Mutating a nanobody against a homing endonuclease

A site built largely from proline-containing loops poses an awkward chemical problem. Oily side chains, backbone polar groups and positive charges lie close together, and a binder has to cover the first without stranding the others away from water. Such was the site on this homing endonuclease, and the binder was a nanobody (VHH). Every structure here was computed rather than measured, and so was every call about binding.

Target sequence: MENEIWKDIPGYAGIYQVSNYGRVKSLPKSYIICNKYVVTAKEKVLKQRKVKGYKIIELNHKGIARRFPVHVLVAKMFIPNPNNYTEIDHIDTDRANNKFSNLRWCTHSMNMNNPITKEKIRNIPRIKGKENPLFEGKSPDAKAVIQYDMKNNIVAKYNSVHQAARKNDFSYSCIARVCRGERKTYKKFKWSYETESNYS

Starting nanobody: EVQLVESGGGLVQAGGSLRLSCAASGFVFDDTMRYWYRQAPGKEREWVAAISYVGFAKYADSVKGRFTISRDNSKNTVYLQMNSLKPEDTAVYYCNVKVWNGPTASEEYWGQGTQVTVSS

Predicted complex (target, then binder):
Amino acid sequence: MENEIWKDIPGYAGIYQVSNYGRVKSLPKSYIICNKYVVTAKEKVLKQRKVKGYKIIELNHKGIARRFPVHVLVAKMFIPNPNNYTEIDHIDTDRANNKFSNLRWCTHSMNMNNPITKEKIRNIPRIKGKENPLFEGKSPDAKAVIQYDMKNNIVAKYNSVHQAARKNDFSYSCIARVCRGERKTYKKFKWSYETESNYS
Amino acid sequence: EVQLVESGGGLVQAGGSLRLSCAASGFVFDDTMRYWYRQAPGKEREWVAAISYVGFAKYADSVKGRFTISRDNSKNTVYLQMNSLKPEDTAVYYCNVKVWNGPTASEEYWGQGTQVTVSS
Repeated sequence: MENEIWKDIPGYAGIYQVSNYGRVKSLPKSYIICNKYVVTAKEKVLKQRKVKGYKIIELNHKGIARRFPVHVLVAKMFIPNPNNYTEIDHIDTDRANNKFSNLRWCTHSMNMNNPITKEKIRNIPRIKGKENPLFEGKSPDAKAVIQYDMKNNIVAKYNSVHQAARKNDFSYSCIARVCRGERKTYKKFKWSYETESNYS
Repeated sequence: EVQLVESGGGLVQAGGSLRLSCAASGFVFDDTMRYWYRQAPGKEREWVAAISYVGFAKYADSVKGRFTISRDNSKNTVYLQMNSLKPEDTAVYYCNVKVWNGPTASEEYWGQGTQVTVSS
């Protein structure tokens, strides 16, 4: 669909709308100045701030200002999320391009598997001597969790099972069961505590 | 309380058509996403189609070109038009709604399902 479609933002009905192109506008309103004067403000497409590449909008209602990433508004309003994913990927990796056609709901693993993102990660230097357990005597972080694909490649590290569950919209208890060895895999991933050996 | 009631299932020969309906009651109209899922015997429930509040539709690859999701907001009802049915489409079909109630969270409601059986 090529036409721009505008929809009221939940909590801001009649006040602000967001479009499938990633624009945000204020709607017309009337107000009184000096207890005598009725003034009608026209609708206005709002400027957006860029923070770490993301477009951010500030919305004001009842004296309260709140900030929203625009891509989150667009995805929630225009993109079905049948698998209840918790992250949103910019398909072209341009964080400012918030057309709904450039957004998809995803897991953290899917987000890191974007080809452009994978190229950047592949070029990150590895610090092996400092984190080598044979050389430094391991001080294990028993709460840290490593996510592996079925080929045993590391997909992600998390500070905790709770973080892993939250970032992926997965079950905390199922991830923990895999880490404890009570279950072999979950969601087609292997999971382990960083300081424990994986069972095969 | 939110209630979803599916209807329109039945027995149909391969190549035939059925139209499923999912009427909703007891929720506010600011819910935006409506979904169809199906579950064949012995299989996991799988997503079939989704439609946003503003009418954007998405489909699972297995049903693209054959199924069409639509909605009538005045009746609080979502439809699934199923054409060119195959025996593989045999399943209990469930409708689902996800209500946006926070930045990362939604509440889910499910219907009881309607049986679709496609004979060869």

Numbering ran sequentially along each chain, with no antibody scheme. The starting nanobody gathered CDR1, CDR2 and two framework residues around the target's P80, N81 and P82 loop, while CDR3 reached target P10, K76 and M77. Each step mutated the parent, meaning the best nanobody so far.

In step 1, Y35->M + S52->D rendered the nanobody a weaker predicted binder. Y35 in CDR1 had rested against target N81 and P82 and hydrogen-bonded to the N81 backbone, while S52 in CDR2 only grazed target M77. The mutant could not be placed reliably. Losing the tyrosine's ring and hydroxyl was a plausible cause, though the new charge could also have contributed. The parent stayed.

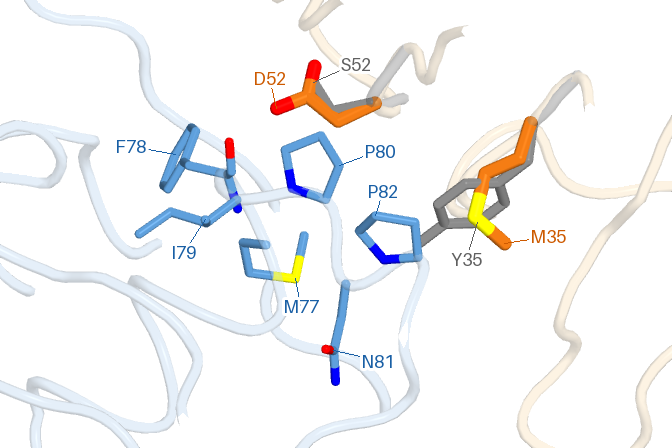
Y35->M + S52->D overlaid near target M77 and P80 to P82, with old side chains gray, new ones orange and target residues blue. Dashes in these pictures mark polar contacts in a single prediction; the text counts only contacts that most of the models share.

Step 2 tried D30->V + G102->L, which was predicted to bind better than the parent. Position 30 in CDR1 made no lasting contact as either residue. In CDR3, glycine had made none either, but leucine lay against target Y12 and F68, and binder M33 added a contact with target M77. Covering two aromatic rings with a branched hydrocarbon seemed the likelier source of the gain, although the mutations were not separated. Both were carried forward.

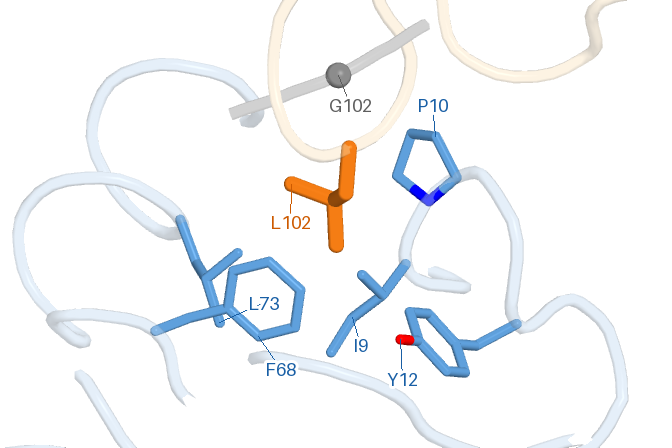
G102->L overlaid beside target P10, Y12 and F68.

The step 3 mutant, M33->L + K98->Y, was classed as strongly reducing predicted affinity. M33 in CDR1 had spanned target M77, F78, I79 and P80, and K98 in CDR3 had touched target P82 and N84. No trustworthy arrangement emerged, and the pair was dropped. Both mutations replaced a flexible, unbranched chain with a wider group, which may have fitted poorly along this loop.

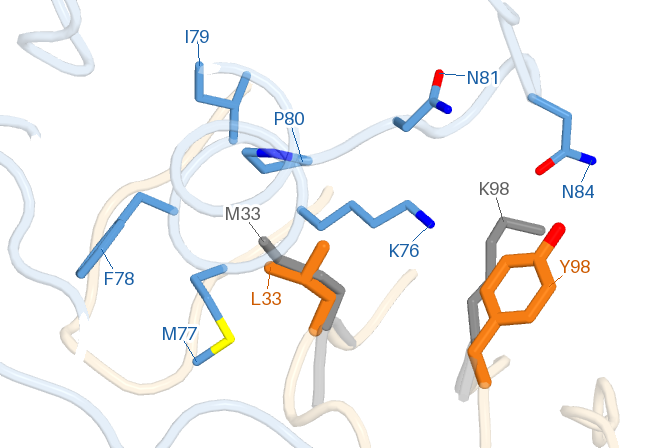
M33->L + K98->Y overlaid near target M77 to N81 and N84.

For step 4, Y35->N + A50->G, the direction of predicted binding was steeply downward. Binder Y35 had covered target P80 through P82, and A50 in CDR2 had also met P80. The variant had no dependable placement and was discarded. Shrinking both side chains probably removed nonpolar surface on which the proline rings had rested.

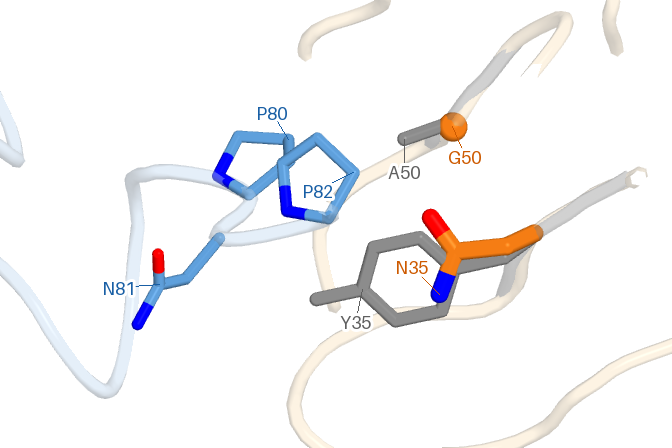
Y35->N + A50->G overlaid at target P80, N81 and P82.

In step 5, Y35->A + K98->W frankly looked like a large setback in the prediction. Alanine could supply neither the tyrosine's packing nor its hydrogen bond to the target N81 backbone, and tryptophan put a bulky ring where lysine had met target P82 and N84. With no credible complex to inspect, either could have been responsible. Neither was kept.

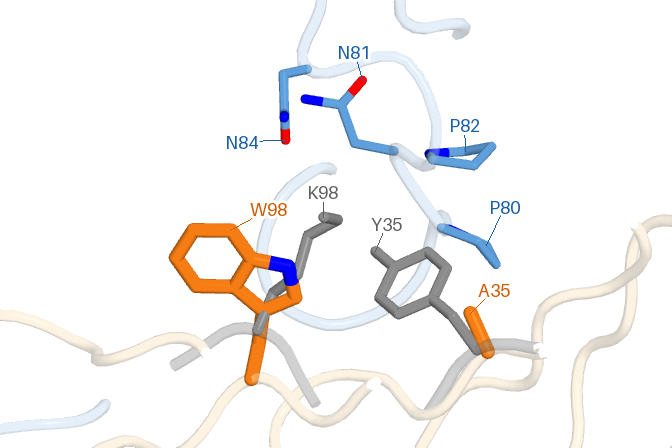
Y35->A + K98->W overlaid at target P80 to P82 and N84.

Step 6 made D31->T + S106->D, a variant expected to associate with the target more readily than the parent. In CDR1, D31 had touched target M77 and formed a salt bridge with target K7. Threonine gave up that bridge, kept M77 and added target P10. In CDR3, S106 had no stable partner, whereas aspartate paired with target K76. One salt bridge was thus exchanged for another, with some added nonpolar contact that may have tipped the balance. This became the parent.

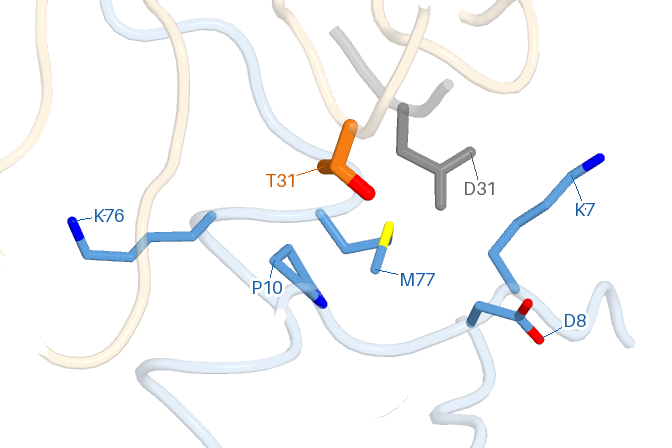
D31->T among target K7, P10, K76 and M77.

In step 7, V54->I + F56->N + K98->G + E108->D left the nanobody far less potent in modelled binding. In CDR2, V54 had contacted target I5, K7 and F78, and F56 had contacted target I5, F78 and F100. In CDR3, K98 had leaned on target P82 and E108 had brushed target N84. The mutant found no convincing position and was set aside. A small polar asparagine seemed ill suited to that oily patch, but the other changes clouded the attribution.

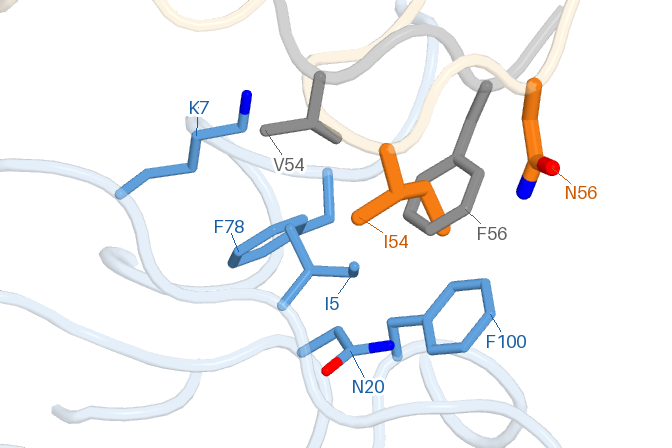
V54->I + F56->N beside target I5, K7, F78 and F100.

Step 8 combined Y35->R + S52->N + F56->E + W100->F and, versus the parent, was predicted to bind far worse. Binder Y35 had held the proline loop, S52 and F56 had met target F78, and W100 in CDR3 had lain among target P10, L73, K76 and M77. The new contacts could not be established. Putting charges in place of two packed aromatic rings was a reasonable suspect, since burying charge is costly. The parent stood.

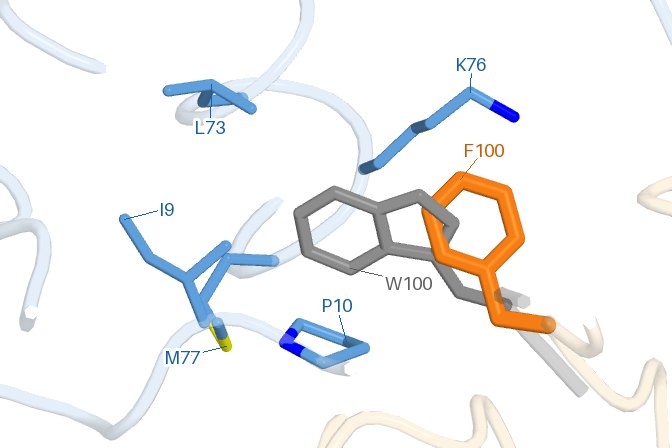
W100->F overlaid among target P10, L73, K76 and M77.

Step 9, M33->Q + Y35->R + P103->T + D106->Y, was computed to be severely affinity-reducing. Binder M33 and Y35 had together covered target F78 through P82. In CDR3, P103 had only skimmed target R66, while D106 had paired with target K76. No reliable complex was found, and the set was rejected. It made the CDR1 surface more polar and removed the acid needed for the salt bridge, and either might have hurt.

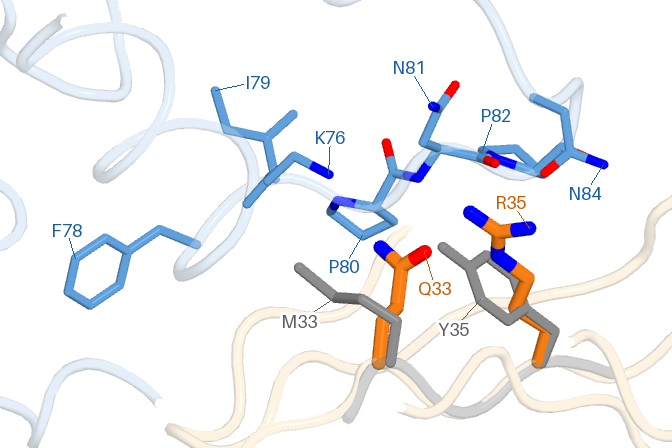
M33->Q + Y35->R overlaid along target F78 to P82.

With T31->M + V54->Y + F56->Y + K98->H in step 10, predicted binding moved sharply downward. Binder T31 had touched target P10 and M77, V54 and F56 had shared target I5 and F78, and K98 had met target P82. The placement became uncertain, and nothing was retained. Larger side chains at 31 and 54 may have crowded the interface, and the new hydroxyls may have lacked partners on the oily patch.

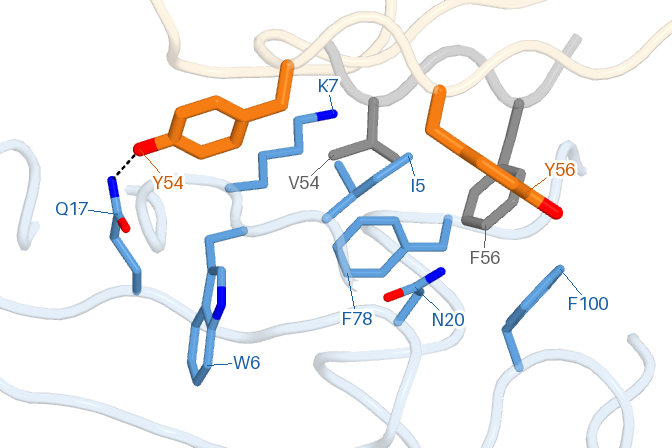
V54->Y + F56->Y near target I5, K7, F78 and F100.

Step 11, T31->F + Y35->K + F56->I + L102->V, looked like a long slide backward for modelled affinity. It enlarged the residue facing target P10 and M77, removed the rings facing target P82 and target F100, and shortened the leucine that had reached target P10 and F68. Lost packing was a plausible explanation, but there was no firm structure to check it against. The parent was unchanged.

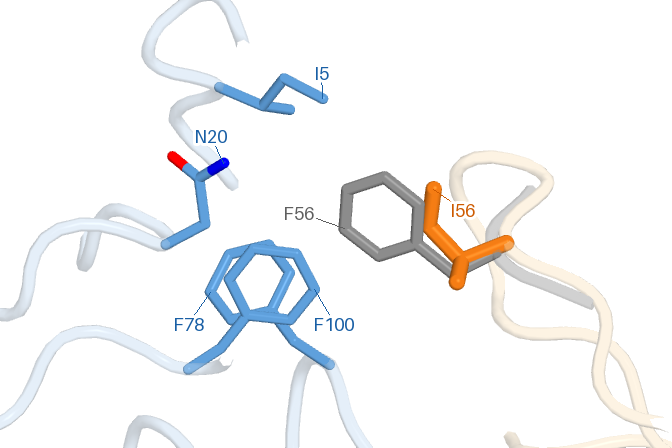
F56->I overlaid beside target I5, F78 and F100.

Step 12 made the single mutation Y53->Q, and the variant was predicted to associate more readily than the parent. This CDR2 tyrosine had lain against target K7. Glutamine held no persistent contact, and binder T31 also lost touch with target P10. The gain belonged to this one mutation, yet the contacts did not explain it. Q53 was carried forward.

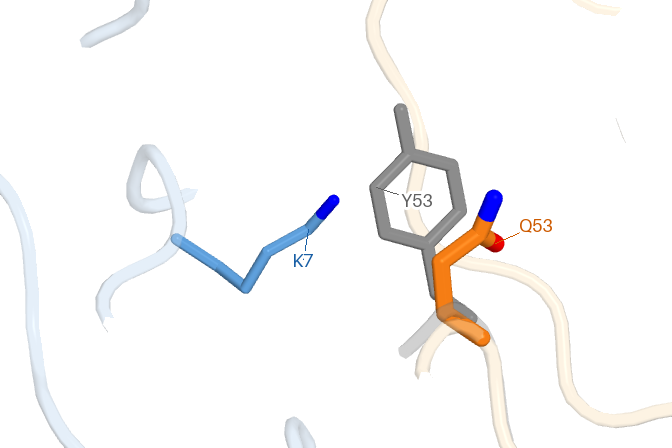
Y53->Q next to target K7.

In step 13, F29->G + Y35->R + V54->R + K58->L rendered the nanobody a much weaker predicted binder. F29 in CDR1 had no regular partner, Y35 and the CDR2 residue K58 had both met target P80, and V54 had sat against target I5, K7 and F78. The mutant could not be positioned with confidence and was dropped. The arginines may have disrupted packing, with the one at 54 also bringing like charge near target K7.

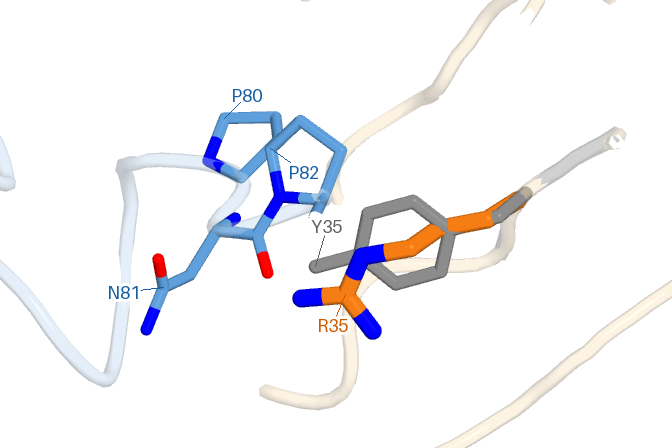
Y35->R overlaid at target P80, N81 and P82.

Step 14 introduced K58->M + W100->F + P103->F + A105->S, which was computed to bind better than the parent. M58 kept the contact with target P80 without lysine's charge. Binder F100 retained target P10, K76 and M77 but no longer reached L73. Where proline had just grazed target R66, F103 settled against target G11, Y12 and R66. Position 105 in CDR3 still had no steady contact.

Elsewhere, binder Q53 gained a hydrogen bond to the target M77 backbone, F56 traded target I5 for P80, and K98 stopped packing against target P82 and N84. The new ring at 103 was an attractive explanation, since aromatic faces suit both tyrosine and arginine, but it was not tested alone. The result also suggested that W100->F had not been the main trouble in step 8. All four mutations entered the parent.

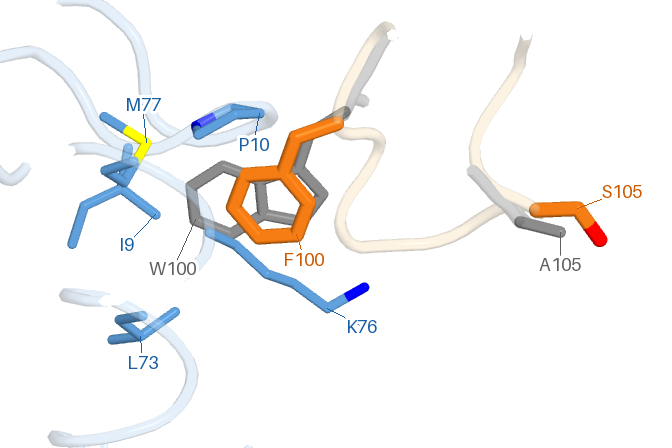
W100->F + A105->S with target P10, L73, K76 and M77.

The step 15 mutant, V54->F + F103->M, fell into the affinity-reducing class in the prediction. F54 kept target I5 and F78 but lost K7. M103 kept target Y12 and R66 and exchanged G11 for F68. Binder L102 shifted from target P10 to L73, and binder S52 lost target P80. The complex survived, so the cost may have lain in a poorer fit, from extra bulk at 54 or the missing ring at 103. The parent was retained.

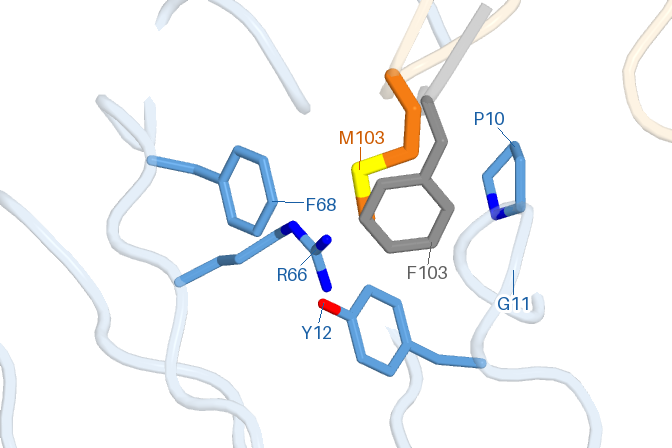
F103->M beside target G11, Y12, R66 and F68.

For step 16, Y35->H + I51->L + V54->T + F100->Y, expected binding went a long way down. Binder Y35 had bonded to the target N81 backbone, I51 in CDR2 had scarcely reached target P80, V54 had met target I5, K7 and F78, and binder F100 had met target P10, K76 and M77. No dependable complex resulted, and the variant was discarded. Histidine's shorter reach, or hydroxyls added at two largely nonpolar contacts, could have accounted for the loss.

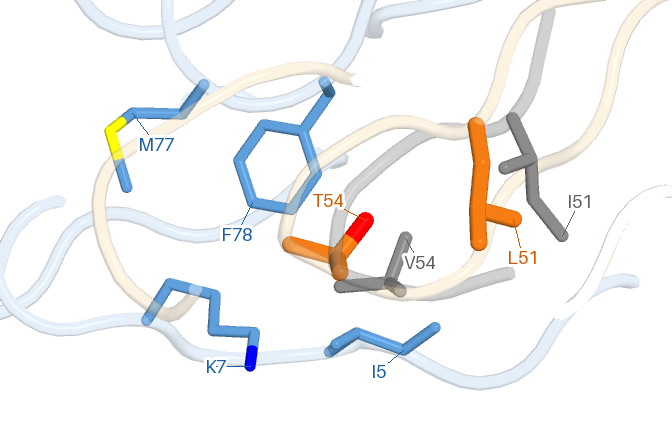
I51->L + V54->T near target I5, K7, M77 and F78.

In step 17, Y35->W + F56->Q + L102->S + F103->I looked like a major loss of predicted affinity. Binder F56 had rested on target P80 and F100, while L102 and F103 had together covered target P10, G11, Y12, R66 and F68. The mutant had no clear placement and was not kept. Polar residues at 56 and 102 probably gave up hydrophobic packing, and tryptophan, though aromatic, may not have reproduced the fit of Y35 at target N81.

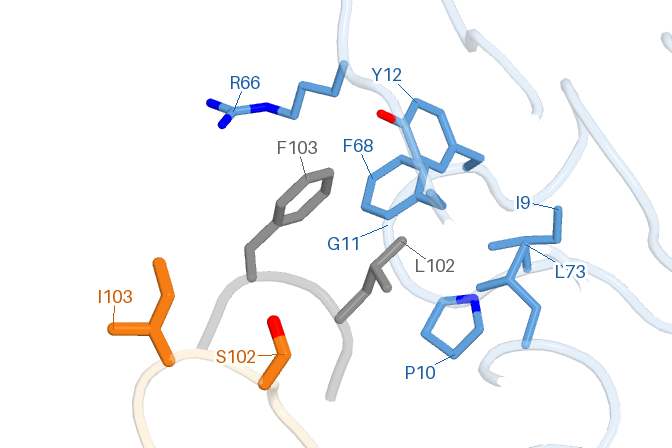
L102->S + F103->I overlaid near target P10, Y12, R66 and F68.

The best design was the one from step 14, predicted to bind far better than the start and with a confidently modelled interface. It carried D30->V + D31->T + Y53->Q + K58->M + W100->F + G102->L + P103->F + A105->S + S106->D.

Final nanobody: EVQLVESGGGLVQAGGSLRLSCAASGFVFVTTMRYWYRQAPGKEREWVAAISQVGFAMYADSVKGRFTISRDNSKNTVYLQMNSLKPEDTAVYYCNVKVFNLFTSDEEYWGQGTQVTVSS

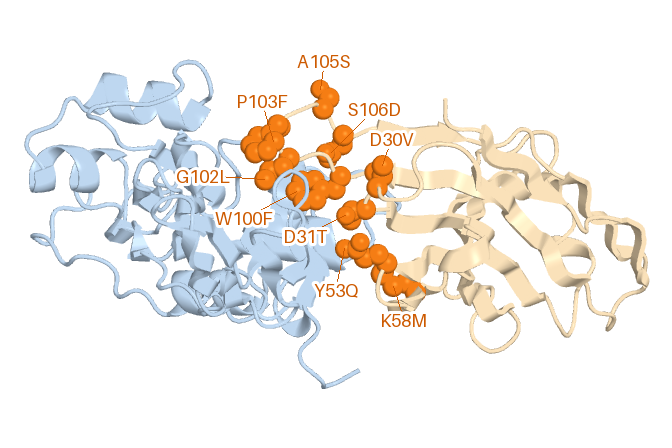
The whole final complex, with the target pale blue, the binder pale orange and side chains that differ from the start as orange spheres.

The predictions favored a closely fitted, mostly nonpolar cradle for target M77 through P82. On the binder this meant a flexible methionine at 33 and a tyrosine at 35 offering both a ring and a hydrogen bond to the target backbone, supported by Y37, W47, A50 and M58. Next to it, they favored compact V54 against target I5 and F78, and aromatic F56 against target P80 and F100.

In CDR3, the favored designs had tryptophan or phenylalanine at 100, with leucine at 102 and phenylalanine at 103 extending the interface over target Y12, R66 and F68. Polar side chains suited places with a specific partner: binder D106 with target K76, binder Q53 with the target M77 backbone, and binder K98, which hydrogen-bonded to target N84 in the final model.

The predictions argued against charged or polar replacements at the packed hydrophobic positions, and against extra bulk at 54. Every variant that altered binder M33, Y35, V54, F56 or K98 fared worse, even with conservative substitutions. Those mutations always came with others, so the evidence favored preserving these residues as a group without showing that each was indispensable.